Client: The target is a PilZ domain-containing protein from Oligoflexales, possibly just one domain of it: MSGQAVRRRYIRAAPDDNEYVQIDHKLEGDFTFSYAALVVEESPLGGCSIVCLDSVGLEKGSVCRMKVGHMAPLRSEIVWVKVLDEHVVRLGVKFLE

The starting antibody Fv, with each chain numbered sequentially, is: VH: QVQLVQSGAEVKKPGSSVKVSCEASGVTFSFNLISWVRQAPGQGLEWMGGIITMNDYTNYAQKFQGRVTITADGLTSTVYMELSRLRSEDTAVYFCARPDIRNVLLLYALDIWGQGTMVTVSA VL: DIQMTQSPSSLSASVGDRVTITCRASQSIKKILNWYQQKPGKAPSLLIFSATSLQSGVPSRFSGSGSGTDFTLTISSLQPEDFATYYCQQFYNGLFTFGQGTKVEIK

Co-folded model of the target and the binder:
């Protein structure tokens, strides 16, 4: 029934380890995995765009920590949100120091 | 298709440990969140913990914290669950399961399941 | 950890009946709630993900609804192959939790 929506632009045949994102909503303490996302595109200005479920609860202005692939966790700000589909958003992410 | 194949049934004595394996095979192997779920005879499903195989990050249910250890071996595409200090109430079928990480809609659902491993704890 | 409570624990029904199973979370969760069907001796099968979405290959007589703390699985017209145990499952902050299950038996 929903197979066509599942096959859209945010479905990846074989995601690279560097495309997997771990999200921690907490800004302090040891990094813990809360939710996941997939990288869509890297930004030359120190960020990326990611795709995830809207249920993750990140909106424009949200600040969290993200671990992109094997990188160390980085404080991250959501600078834009684009609704792609029912339940799916693309987020513009700016990495903070 | 991705398949999860688990090690065979085990009979253990109280106080010992058991280590169950879960090998990913099929068209594509990808590191993702592998969960362990057990089911005692006639009882419901109980999530024990999981591992993100890419970086060995683990989460455990509070009930099993301190008794369960989940590890991964990327060279053999295998995840292991070890449960220590076994008691008779640990008698159960132990499943491994994972989401389809290619589909963001299914990241938090357990879409692919192993066949289960019966572990019997008796004197 | 979030607790998930299913109701009822069991029910008896006839082929053709409308069946409703509920799942309640101990605190508000988003729509990261899934439903599974399990037959004896088998691993569970995913039926519904994200509270309302049908997994590929699942008959349209299955539907899900709800958000926050209260979620419902409905089978609009029960079929012989639907006699099984049903589980809800949530994910919150890296942790999975299953409901205790609902056994649907033939009347």

Consultant: All structures and binding effects here are computational predictions, not experimental measurements.

Client: What is the expected binding outcome of HC M54Y?

Consultant: Probably greatly diminished binding. In the starting design, this CDR-H2 methionine rests against target D17, Y20, G69 and H70. The mutant cannot be placed reliably, so its contacts are unknown. A rigid ring may not fit where a flexible chain does.

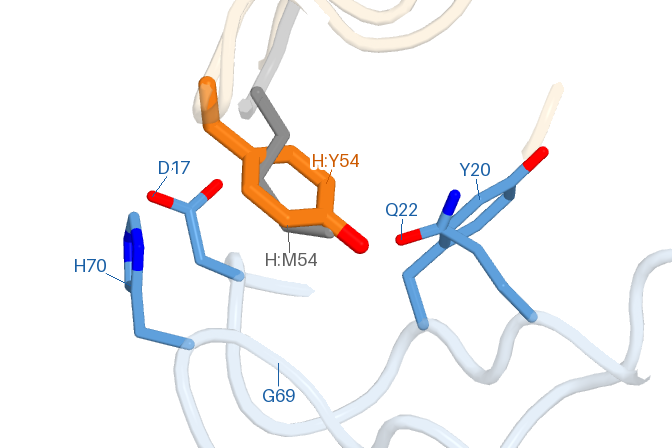
HC M54Y beside target D17, Y20, Q22, G69 and H70, with the old side chain gray, the new one orange and target residues blue. Only one of the repeated predictions is pictured each time, with dashes for its possible hydrogen bonds; the discussion ignores those that don't recur across predictions.

Client: Does binding get worse or better with LC G94L?

Consultant: Much worse, the prediction says. LC G94, in CDR-L3, forms a backbone-to-backbone hydrogen bond with S34 on a target strand. Leucine yields no dependable model of the complex, perhaps because that close approach leaves little room for a side chain.

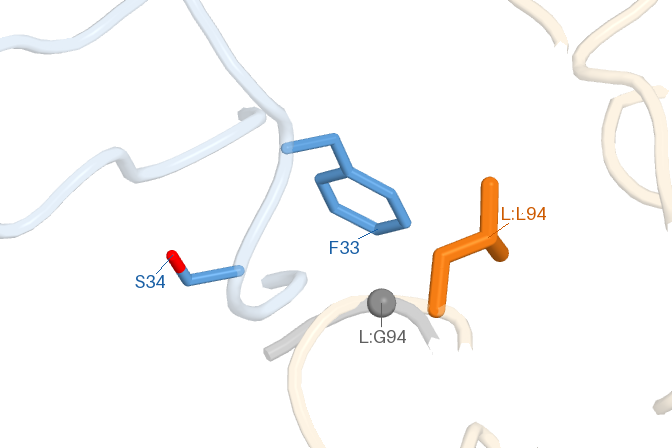
LC G94L with target F33 and S34.

Client: Classify the effect of LC G94K on binding: increased, decreased or unchanged.

Consultant: Sharply decreased in the prediction, again with no trustworthy binding position. Since a charged residue fares as poorly as a hydrophobic one, I infer that pairing with target S34 depends on glycine's small size or backbone freedom.

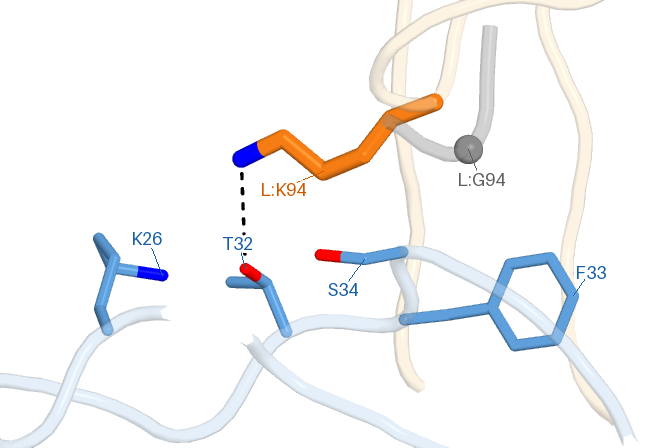
LC G94K with target K26, T32, F33 and S34.

Client: What should I expect from HC N103W+L105F+Y108E?

Consultant: Probably far weaker binding. In the starting CDR-H3, N103 meets target I11, and L105 meets target Y10 and V88. HC Y108 lies against target Y35 and L53 and hydrogen-bonds to the A36 backbone. The mutant adds bulk and puts a charge beside hydrophobic residues, but its placement is uncertain and no single change can be blamed.

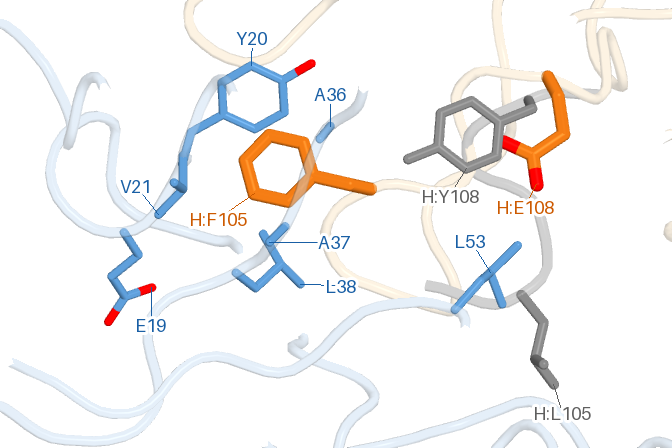
HC L105F+Y108E, laid onto the earlier design's pose, with target E19, Y20, V21, A36, A37, L38 and L53.

Client: Is binding worse or better with LC F91K?

Consultant: Much worse, most likely. This CDR-L3 phenylalanine sits against the rings of target F33 and Y35. No reliable complex emerges with lysine, plausibly because it trades aromatic packing for a charge that is costly to bury.

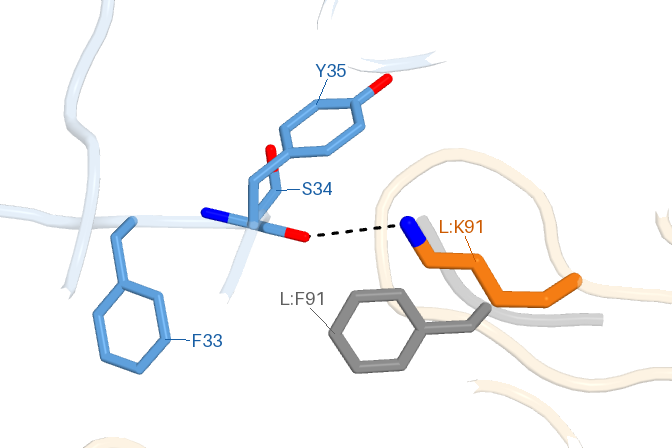
LC F91K with target F33, S34 and Y35.

Client: How would you classify HC Y57F+Y108K with LC N93I?

Consultant: Predicted binding is greatly decreased. The HC changes remove the hydroxyls that bond Y57 to the target F33 backbone and Y108 to the target A36 backbone. LC N93 only grazes target F33, S34 and Y35 beforehand. The new contacts are too uncertain to describe, and the three effects cannot be separated.

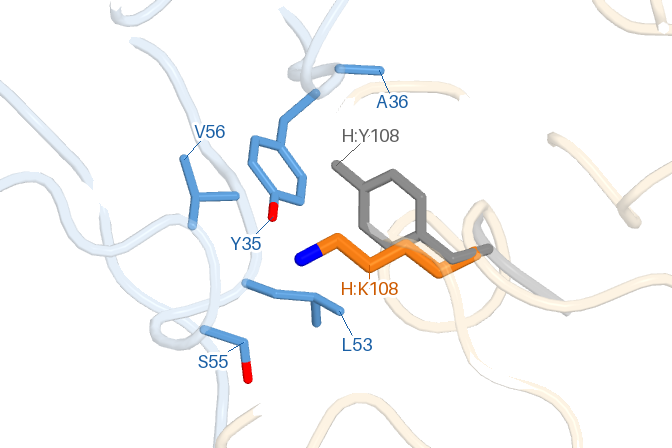
HC Y108K, laid onto the earlier design's pose, with target Y35, A36, L53, S55 and V56.

Client: What is the expected outcome of HC Y57A?

Consultant: Probably improved binding, making this the current lead. The CDR-H2 tyrosine contacts target T32 and F33, whereas alanine makes no consistent contact. However, HC N59 takes over the hydrogen bond to the target F33 backbone, HC F31 reaches target Q22, and the HC I101 backbone bonds to target Y20. HC V104 loses target V88. Removing the tyrosine may let neighboring residues settle more favorably.

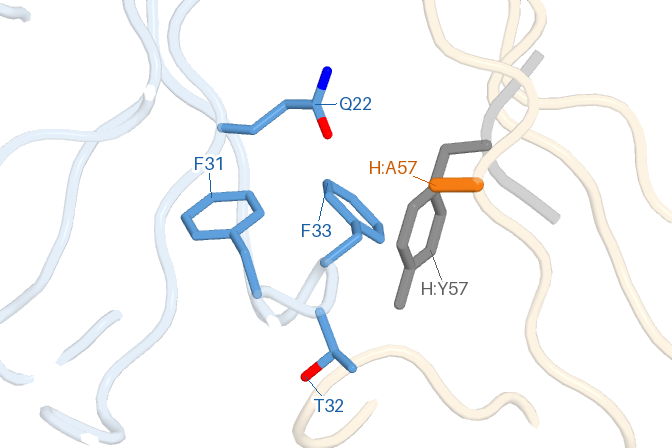
HC Y57A with target Q22, F31, T32 and F33.

Client: Does LC K31S make that lead worse or better?

Consultant: Better binding, most likely, so it joins HC Y57A in the current lead. The CDR-L1 lysine only brushes target S55. Serine hydrogen-bonds to target D54 and contacts H87, although HC F31 loses target Q22. A short polar side chain seems to suit this spot better than a long, mobile one.

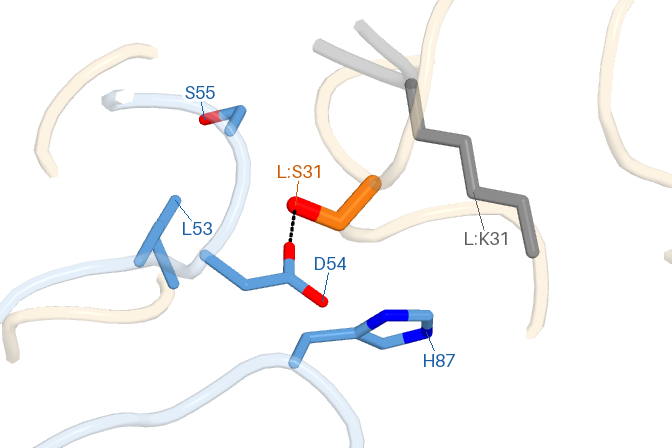
LC K31S with target L53, D54, S55 and H87.

Client: Classify the effect of HC Y108M.

Consultant: Strongly decreased predicted binding. Methionine contacts target Y35 and A36, but loses tyrosine's L53 contact and its bond to the A36 backbone. Backbone hydrogen bonds from HC V104 to target Y10 and LC N93 to target Y35 also go. HC L107 gains target A37 and LC I32 gains target Y35, yet hydrophobic contact alone apparently cannot compensate.

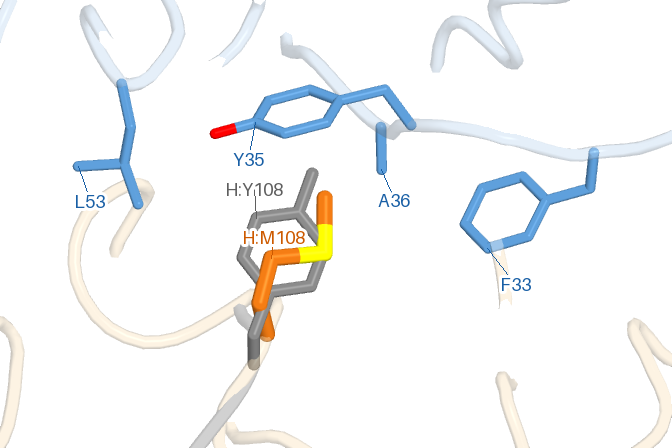
HC Y108M with target F33, Y35, A36 and L53.

Client: What is the likely outcome of HC Y108Q?

Consultant: Probably much diminished binding. Glutamine can form hydrogen bonds, but here it only skims target Y35, A36 and L53. HC I101 also shifts from target Y20 to P15, and HC L107 picks up target A37. Polarity without tyrosine's reach and flat surface seems insufficient.

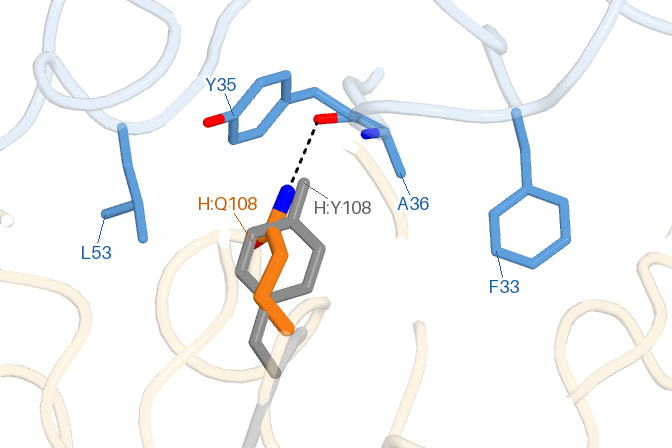
HC Y108Q with target F33, Y35, A36 and L53.

Client: Worse or better with HC S30A+F31I+Y108W?

Consultant: Far worse, by prediction. In CDR-H1, alanine loses serine's hydrogen bonds to target D17, while isoleucine keeps target Y20 and adds D17. Tryptophan contacts target Y35 and A36 but lacks the A36 hydrogen bond and L53 contact. Among other shifts, LC F91 loses target F33 and LC N93 loses its bond to target Y35. The result fits a need for tyrosine at HC 108, though the CDR-H1 changes could contribute.

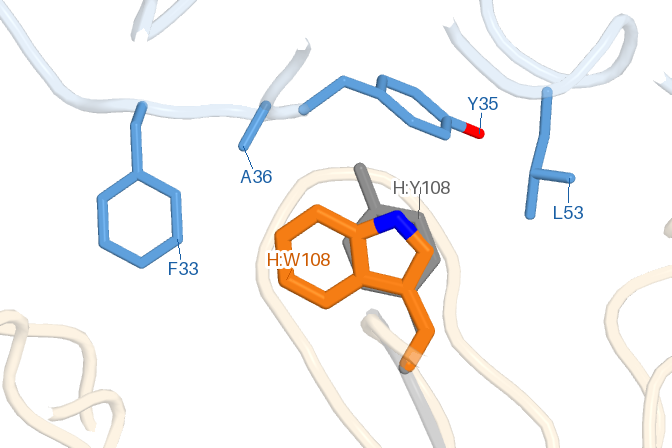
HC Y108W with target F33, Y35, A36 and L53.

Client: Increased, decreased or unchanged for HC F29M+N55D+A57F?

Consultant: Predicted binding is increased, and this becomes the current lead. In CDR-H1, F29 contacts only target P15, while the more flexible methionine also reaches D16, D17 and Y20. HC D55 keeps asparagine's contacts with target Q22 and K67, and its negative charge adds a salt bridge to K67.

HC F57 lies against target Q22, F31 and K67, a different footprint from the original tyrosine's, so a ring can be accommodated here. HC F31 also regains target Q22. Any of the three changes could help, and none is isolated.

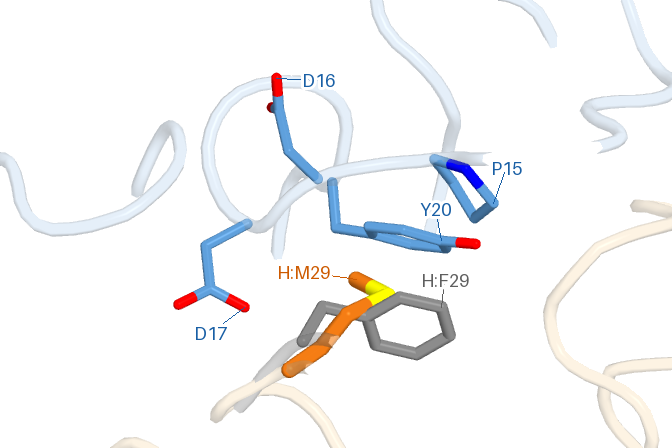
HC F29M with target P15, D16, D17 and Y20.

Client: What do you expect from LC N93S?

Consultant: Probably unchanged binding, so the current lead stays. Serine loses asparagine's hydrogen bond to target S34 but keeps the bond from its own backbone to target Y35. LC F91 also loses target F33. The asparagine side chain appears dispensable.

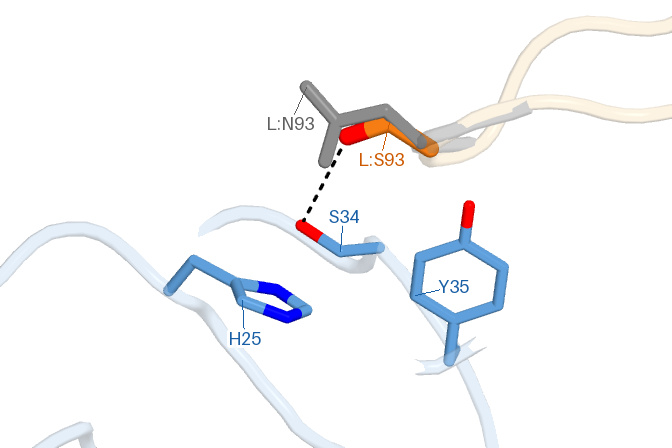
LC N93S with target H25, S34 and Y35.

Client: Does LC Y92N make binding worse or better?

Consultant: Most likely neither, and it is not kept. This CDR-L3 tyrosine has only marginal contact with target Y35, while asparagine hydrogen-bonds to it. The new bond may simply replace one with water, giving little net benefit.

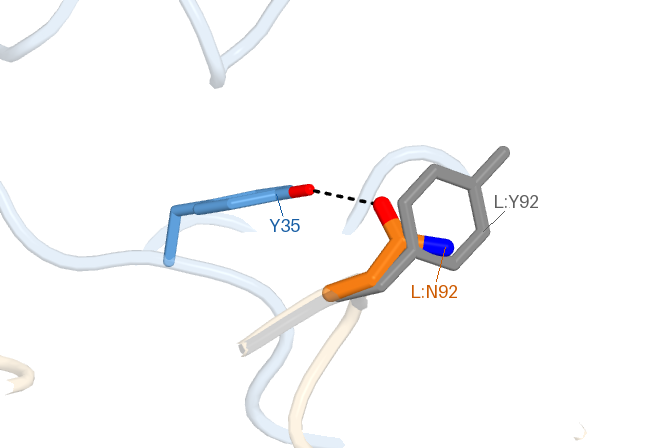
LC Y92N with target Y35.

Client: Classify the effect of LC K30G.

Consultant: Essentially unchanged in the prediction, so lysine stays. It lies along target D54 and S55, whereas glycine hardly reaches S55. LC S31 gains a hydrogen bond to target H87, which may offset the loss, or the lysine may contribute little anyway.

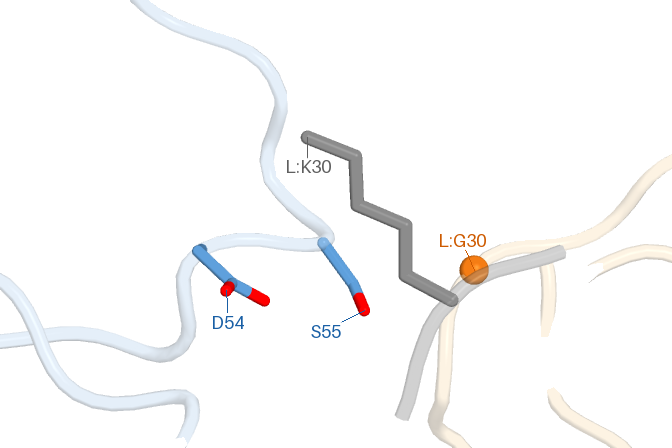
LC K30G with target D54 and S55.

Client: What is the expected outcome of LC N93H?

Consultant: Probably about the same binding, leaving the current lead in place. Histidine gives up the bond to target S34 and rests against target H25 and Y35, while LC K30 loses target D54. As with serine, the backbone bond to target Y35 survives and may matter more than the side chain.

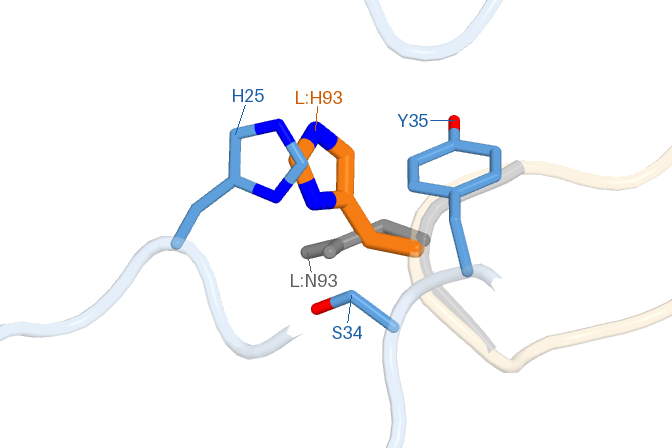
LC N93H with target H25, S34 and Y35.

Client: Which design is best overall?

Consultant: The one carrying HC F29M+N55D+Y57F and LC K31S, with position 57 arriving by way of alanine. It has a confidently modelled interface and is predicted to bind far better than the start.

Its sequence is: VH: QVQLVQSGAEVKKPGSSVKVSCEASGVTMSFNLISWVRQAPGQGLEWMGGIITMDDFTNYAQKFQGRVTITADGLTSTVYMELSRLRSEDTAVYFCARPDIRNVLLLYALDIWGQGTMVTVSA VL: DIQMTQSPSSLSASVGDRVTITCRASQSIKSILNWYQQKPGKAPSLLIFSATSLQSGVPSRFSGSGSGTDFTLTISSLQPEDFATYYCQQFYNGLFTFGQGTKVEIK

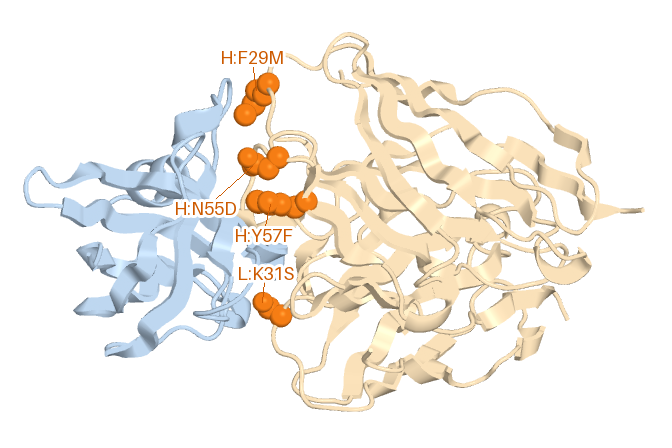
The whole final complex, with the target pale blue, the binder pale orange and side chains that differ from the start as orange spheres.

Client: What does this target want from a binder?

Consultant: The predictions favor preserving the contacts along target F33 to A36. That means tyrosine at HC 108, whose ring meets target Y35 and L53 while its hydroxyl reaches the A36 backbone. It also means an aromatic residue at LC 91 and glycine at LC 94. Elsewhere, they favor keeping flexible HC M54 near target D17 and H70. The best model also has hydrophobic HC V104 and L105 against target Y10, and HC S30 bonded to target D17.

They favor a small polar residue at LC 31 and, as a set, methionine at HC 29, an acid at HC 55 facing target K67, and phenylalanine at HC 57. LC 30, 92 and 93 tolerate the single changes tried, without predicted gain. The changes to avoid are replacing HC Y108, putting tyrosine at HC 54 or lysine at LC 91, and adding a bulky side chain at LC 94.